Student: What surface does the binder cover on this target, a DUF4442 domain-containing protein from Burkholderiaceae?

Target sequence: MAIVFLENGPPNRINSLLGSLKRLPYALQLPLFNFIFGRFSRFYRTVGVKAENLGPYRVTLALANHPRVRNHIRGIHAVAIALPAEYAAGLVVAQHLSATSVVVLKRLRLDLLRPVRGAVRATATLTFEQSRSLREQAKGEVEVFVRIEDETGAAPVSGSMLIAWIPRKSA

Starting minibinder sequence: NDPGETTETVVQVEETPDFIVTITTVTVTDGDGNPTITATIEVEFKNPEKSEAFMPDIRSKVSGKVPNQ

Tutor: Mainly an exposed strand edge, from target Lys106 to Leu113. The binder's third strand pairs with it through backbone hydrogen bonds, while the binder's helix reaches toward target Arg13, Leu17, Phe40 and Tyr87. All structures and effects on binding here are computed predictions, not measurements. Each mutant is compared with its parent, the best design so far.

Student: What happens when binder Pro48 goes to Ala and Ile58 to Met?

Tutor: Predicted affinity decreases. In the parent, loop residue Pro48 rests against target Val104 and Lys106, and helix residue Ile58 against target Leu17. Both replacements are more flexible, which may matter, but the mutant has no reliable placement in which to examine them.

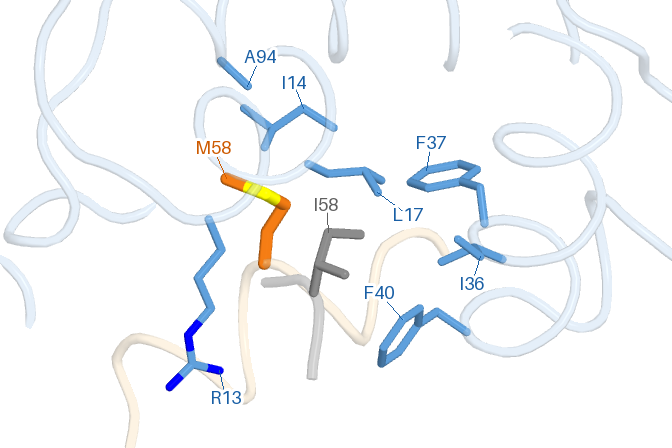
Ile58 to Met is overlaid on the parent's pose near target Ile14, Leu17 and Phe40, with the old side chain gray, the new one orange and target residues blue. Only one of the repeated predictions is pictured each time, with dashes for its possible hydrogen bonds; the text goes by what most predictions agree on, which may be fewer bonds.

Student: And Phe54 to Glu with Asp57 to Pro, in the helix?

Tutor: The pair is computed to be unfavorable, and its position on the target is uncertain. Phe54 had nestled against target Tyr87, Gly90 and Val103, and Asp57 had a salt bridge to target Arg13. Putting charge in a largely nonpolar spot or proline in a helix could each be costly.

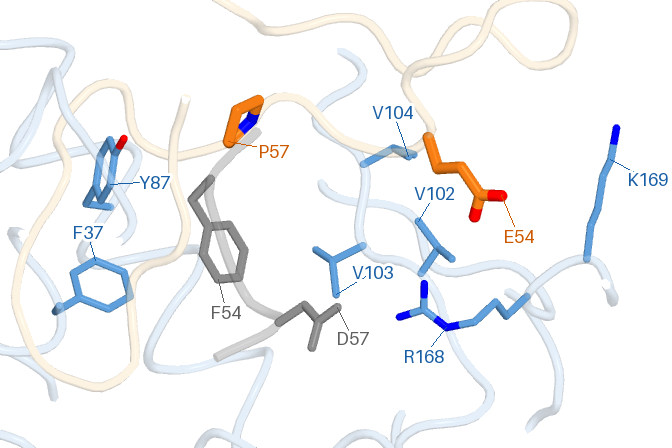
Phe54 to Glu and Asp57 to Pro are overlaid on the parent's pose near target Phe37, Tyr87 and Val103.

Student: What about Glu42 to Gln and Phe45 to Leu, in the pairing strand?

Tutor: They are predicted to weaken binding. Gln cannot reproduce Glu42's salt bridge with target Arg107, and Leu offers less surface than the ring that lay against target Leu105 and Lys106. Without a dependable model of the complex, either remains a possible cause.

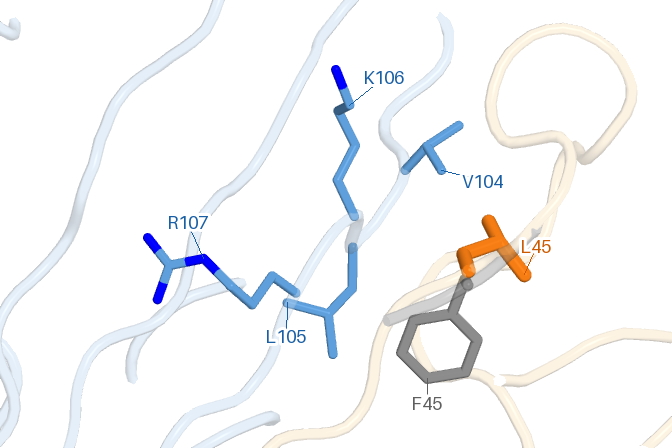
Phe45 to Leu is shown beside target Val104 through Arg107.

Student: How does Ser51 to His fare?

Tutor: Predicted affinity is about the same. This helix serine only grazes target Val104 and Leu105. The binder shifts, and histidine still just brushes Leu105, so the larger side chain seems to add little. The parent stays.

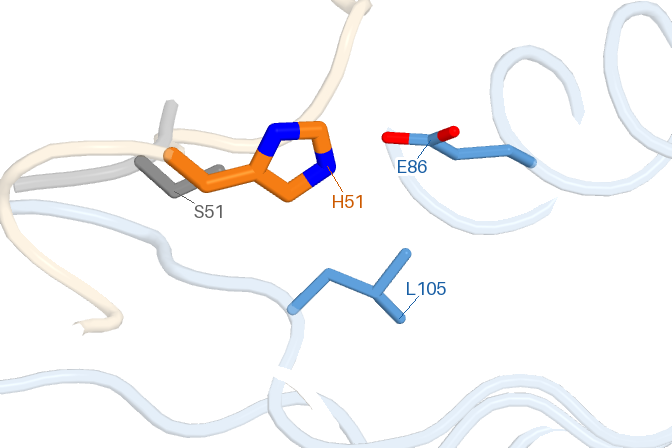
Ser51 to His is shown with target Glu86 and Leu105.

Student: Suppose Glu42 goes to Arg and Glu44 to Val.

Tutor: That is computed to be strongly unfavorable, with no trustworthy arrangement of the chains. Glu42 had paired with target Arg107, while Glu44 lightly touched Lys106 and Arg107. Removing both negative charges and adding a positive one probably suits this basic stretch poorly.

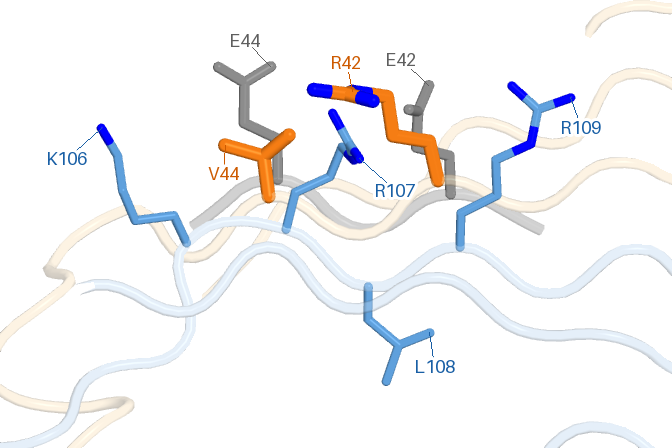
Glu42 to Arg and Glu44 to Val are overlaid on the parent's pose beside target Lys106, Arg107 and Arg109.

Student: What do Ala39 to Ile and Pro67 to Phe do?

Tutor: They are computed to be roughly neutral, although the binder moves. Strand position 39 keeps its backbone hydrogen bond to target Leu112 but loses its packing there. Loop position 67, previously without a lasting contact, only skims target Ile76. Neither is kept.

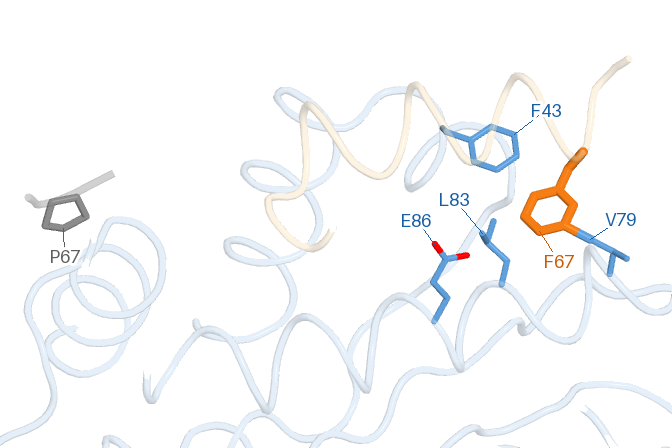
Pro67 to Phe is shown with the old binder overlaid on the new pose, near target Phe43, Val79 and Leu83.

Student: And Asp57 to His?

Tutor: It is predicted to diminish binding, and the placement becomes unreliable. Histidine lacks the negative charge that paired with target Arg13. Proline here, in a double mutant, also fared poorly, so that salt bridge may help hold the starting arrangement.

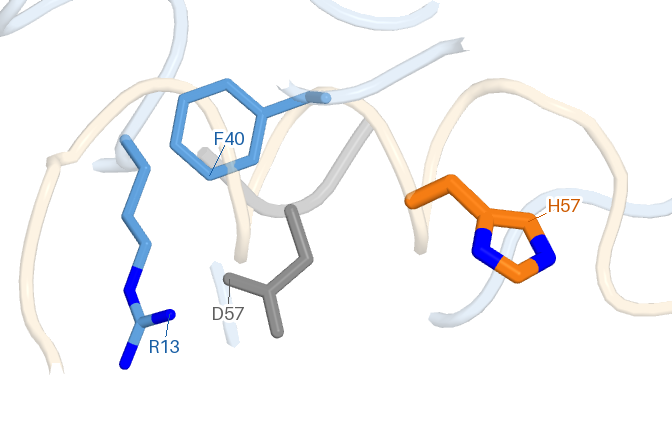
Asp57 to His is overlaid on the parent's pose near target Arg13 and Phe40.

Student: What about Asn68 to Tyr, near the binder's C-terminus?

Tutor: Predicted affinity increases, and this mutant becomes the parent. Asn68 had no persistent contact, whereas tyrosine lies against Ile73 and Pro115 in the target's loops. A broad ring suits those nonpolar side chains and plausibly anchors the tail.

The binder also resettles. Its Phe45 gains contact with target Leu108, Glu49 with Val104, and Glu52 with Phe43, while its Phe54 leaves Gly90. The benefit may therefore extend beyond the ring itself.

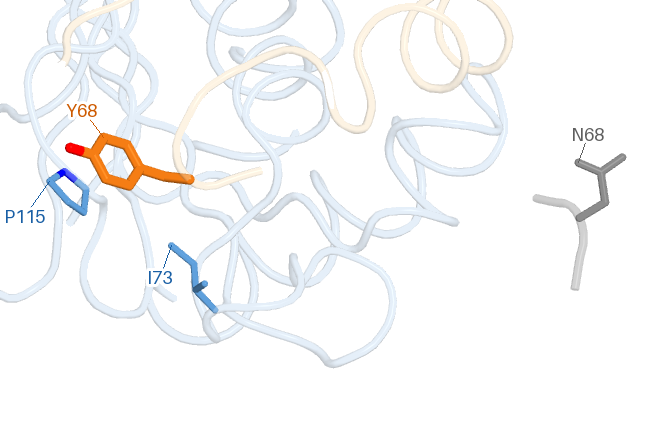
Asn68 to Tyr is shown with the old binder overlaid on the new pose, beside target Ile73 and Pro115.

Student: On that parent, what does Phe54 to Tyr do?

Tutor: Predicted binding is essentially unchanged. In the new arrangement neither ring steadily touches the target, so the added hydroxyl has no evident partner. Phe54 stays.

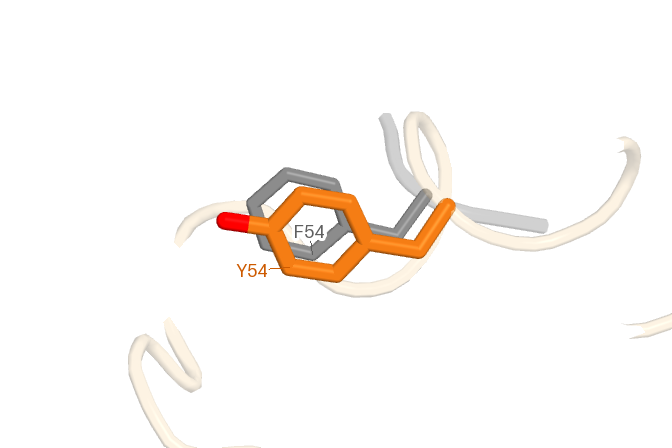
Phe54 to Tyr is shown with no target residue close enough to draw.

Student: And Phe54 to Tyr together with Met55 to Phe?

Tutor: Predicted affinity decreases sharply, and the binder has no well-defined position. Since Tyr54 alone was tolerated, Phe55 is the likely cause. Met55 rests against target Leu108, and a rigid ring may not fit where the flexible methionine does.

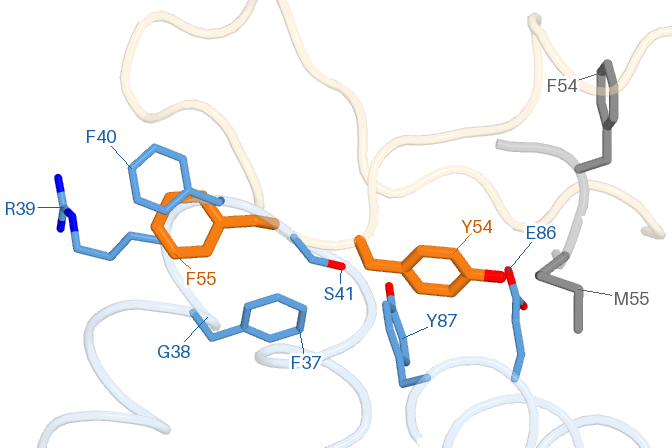
Met55 to Phe and Phe54 to Tyr are overlaid on the parent's pose near target Phe40, Ser41 and Tyr87.

Student: How about Glu52 to Trp, in the same helix?

Tutor: It is predicted to weaken binding greatly. Glu52 hydrogen-bonds to target Ser41 and Tyr87 and leans on Phe43. Tryptophan instead meets target Gly90 and Val103, and the binder shifts. Its Ser51 gains a hydrogen bond to the backbone of target Leu105, but its Phe45 loses Leu108, Glu49 loses Val104, and Arg59 loses Val79. The new contacts apparently cannot repay those losses.

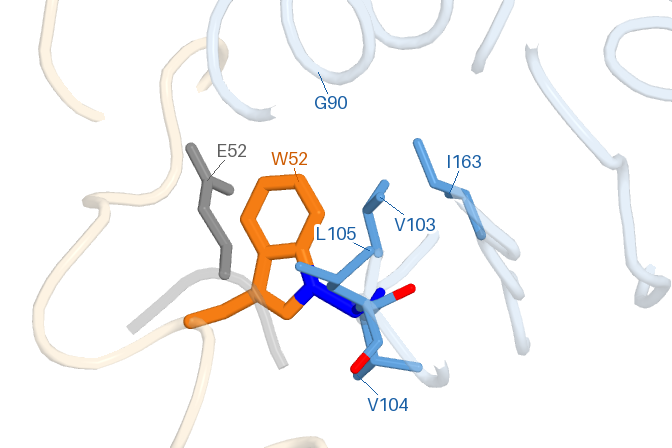
Glu52 to Trp is shown with the old binder overlaid on the new pose, near target Gly90, Val103 and Leu105.

Student: What happens with Ala39 to Ser and Ser51 to Ala?

Tutor: The pair is computed to be about neutral and is not kept. Position 39 retains its backbone hydrogen bond and packing with target Leu112, and position 51 still touches target Leu105. Either small side chain seems to fit each spot.

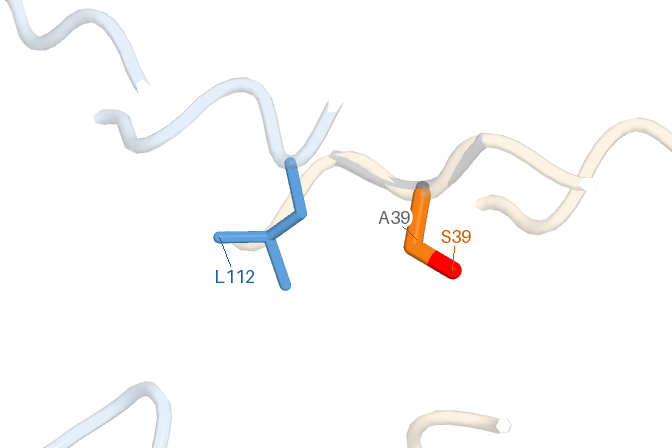
Ala39 to Ser is shown beside target Leu112.

Student: And Thr38 to Asn with Arg59 to Trp?

Tutor: There is little change in predicted affinity, so the parent stays. In the helix, Arg59 touched target Val79, and tryptophan extends that to Ala82 and Leu108. In the strand, however, Thr38's packing against target Leu113 fades to a light touch. Binder Ala39 and Val66 also lose target Leu112, and Glu52 loses Phe43. Gains and losses may cancel.

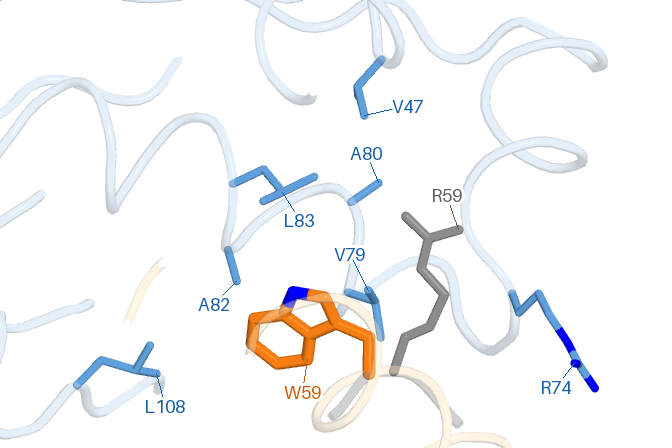
Arg59 to Trp is shown among target Val79, Ala82, Leu83 and Leu108.

Student: What about Ile37 to Ala with Phe45 to Leu?

Tutor: Together they are predicted to diminish binding. Strand position 37 only grazes target Leu113 either way. Leu45 keeps the backbone hydrogen bond to target Lys106 and the contact with Leu105, but loses the ring's packing against Lys106 and Leu108. Binder Glu52 also loses target Phe43. Both mutants containing Leu45 fare poorly, which suggests the ring matters, though neither isolates it.

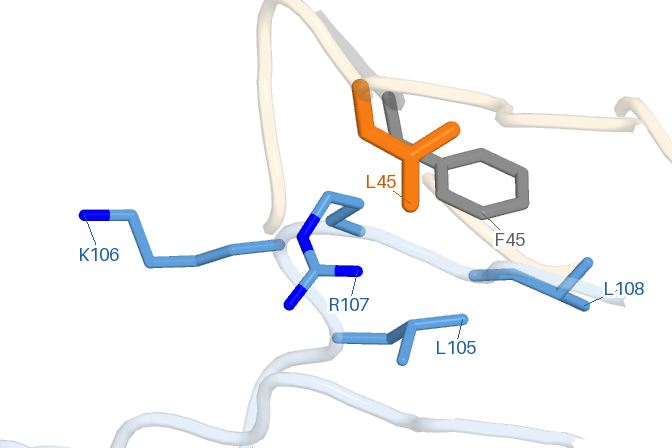
Phe45 to Leu is shown beside target Leu105, Lys106 and Leu108.

Student: How do Val21 to Leu and Ala39 to Ser turn out?

Tutor: They are predicted to boost binding, and both pass into the new parent. Their own contacts do not explain it: position 21, in the second strand, has no stable target contact before or after, and Ser39 meets target Leu112 as alanine did.

Elsewhere, binder Arg59 gains hydrogen bonds to the backbone of target Arg68 and Arg70 and contact with Val69, while binder Val66 loses Leu112. Leu21 might adjust the binder's internal packing, as Ser39 brought no gain alongside Ala51, but neither substitution is tested alone.

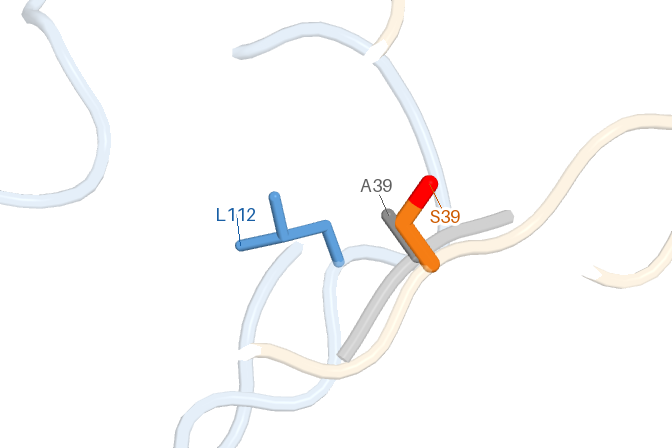
Ala39 to Ser is shown next to target Leu112.

Student: From there, what about Ser39 to Thr and Arg59 to Leu?

Tutor: Predicted affinity decreases. Thr39 preserves the contacts with target Leu112. Leu59 keeps target Val79 but loses Val69, His77 and the hydrogen bonds to the backbone of Arg68 and Arg70. Binder Val62 and Ser63 also lose His77, and Ser51 loses Leu105. Losing arginine's long, hydrogen-bonding side chain is a plausible cause. Tryptophan was tolerated here, but it added packing, and its parent lacked those bonds.

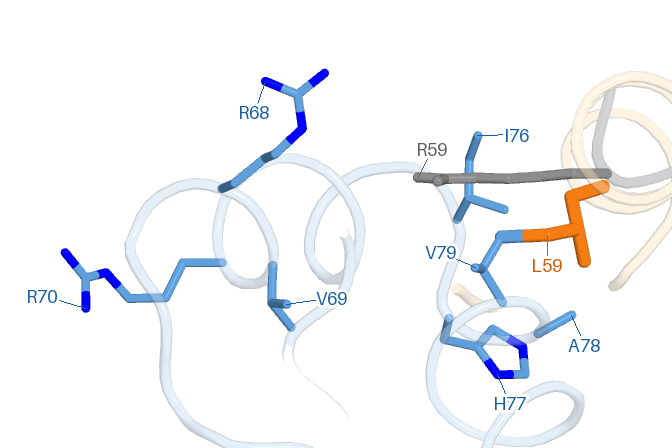
Arg59 to Leu is shown near target Arg68, Val69, Arg70, His77 and Val79.

Student: And Glu52 to Thr?

Tutor: That is computed to be highly unfavorable. Glutamate lies against target Phe43 and hydrogen-bonds to Tyr87, whereas the shorter threonine holds no contact. Binder Met55 also loses target Leu83 and Leu108, and Ser51 loses Leu105. Taken with the tryptophan result, this suggests that glutamate's reach and polar tip help seat the helix.

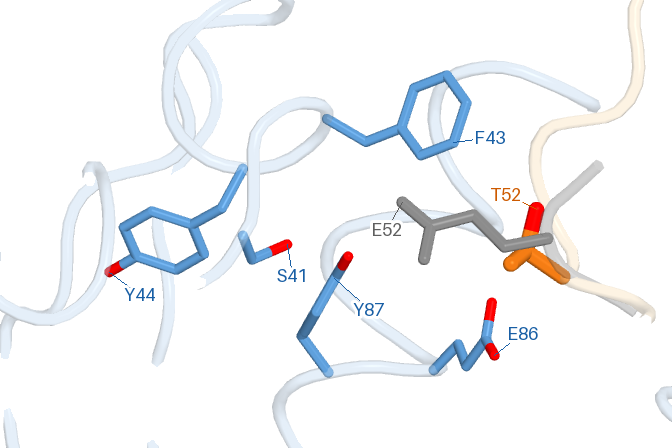
Glu52 to Thr is shown near target Ser41, Phe43 and Tyr87.

Student: What does Ser63 to Asp do, in the loop after the helix?

Tutor: It is predicted to weaken binding. Both side chains hydrogen-bond to target His77, but binder Arg59 loses its contact with target Val69. The new negative charge might draw that arginine aside, though the contacts leave the cause unclear.

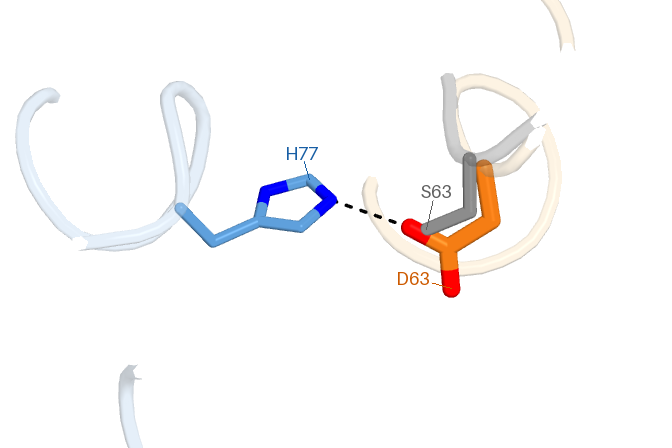
Ser63 to Asp is shown beside target His77.

Student: Which design comes out best overall?

Tutor: The one carrying Val21 to Leu, Ala39 to Ser and Asn68 to Tyr. It is predicted to bind far more strongly than the start, with a confidently modelled interface.

Its sequence is: NDPGETTETVVQVEETPDFILTITTVTVTDGDGNPTITSTIEVEFKNPEKSEAFMPDIRSKVSGKVPYQ

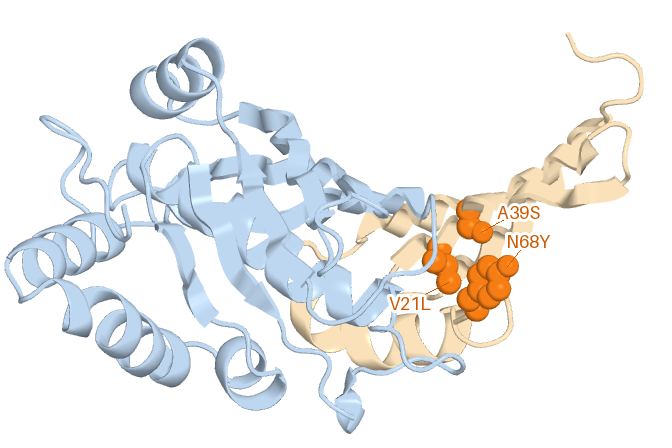
The final complex is shown with the target pale blue, the binder pale orange and the side chains that differ from the start as orange spheres.

Student: So what does this target want from a binder?

Tutor: The predictions favor a paired strand, with binder positions 39, 41, 43 and 45 hydrogen-bonding to the backbone of target Leu112, Leu110, Leu108 and Lys106. Small side chains suit position 39. Mutants with paired substitutions point to an acid at 42, facing target Arg107, and an aromatic ring at 45.

Along the binder's helix, they favor Glu52 reaching target Phe43 and Tyr87, flexible Met55 against Leu83 and Leu108, and probably Arg59 bonding to the backbone of Arg68 and Arg70. Beyond it, they favor neutral Ser63 at target His77 and Tyr68 against Ile73 and Pro115. Leu21 is worth keeping with Ser39, although its role is unresolved.

They argue against making the strand more positive opposite target Lys106 and Arg107, replacing Glu52 with a short or bulky residue, putting a rigid ring at 55, or placing aspartate at 63.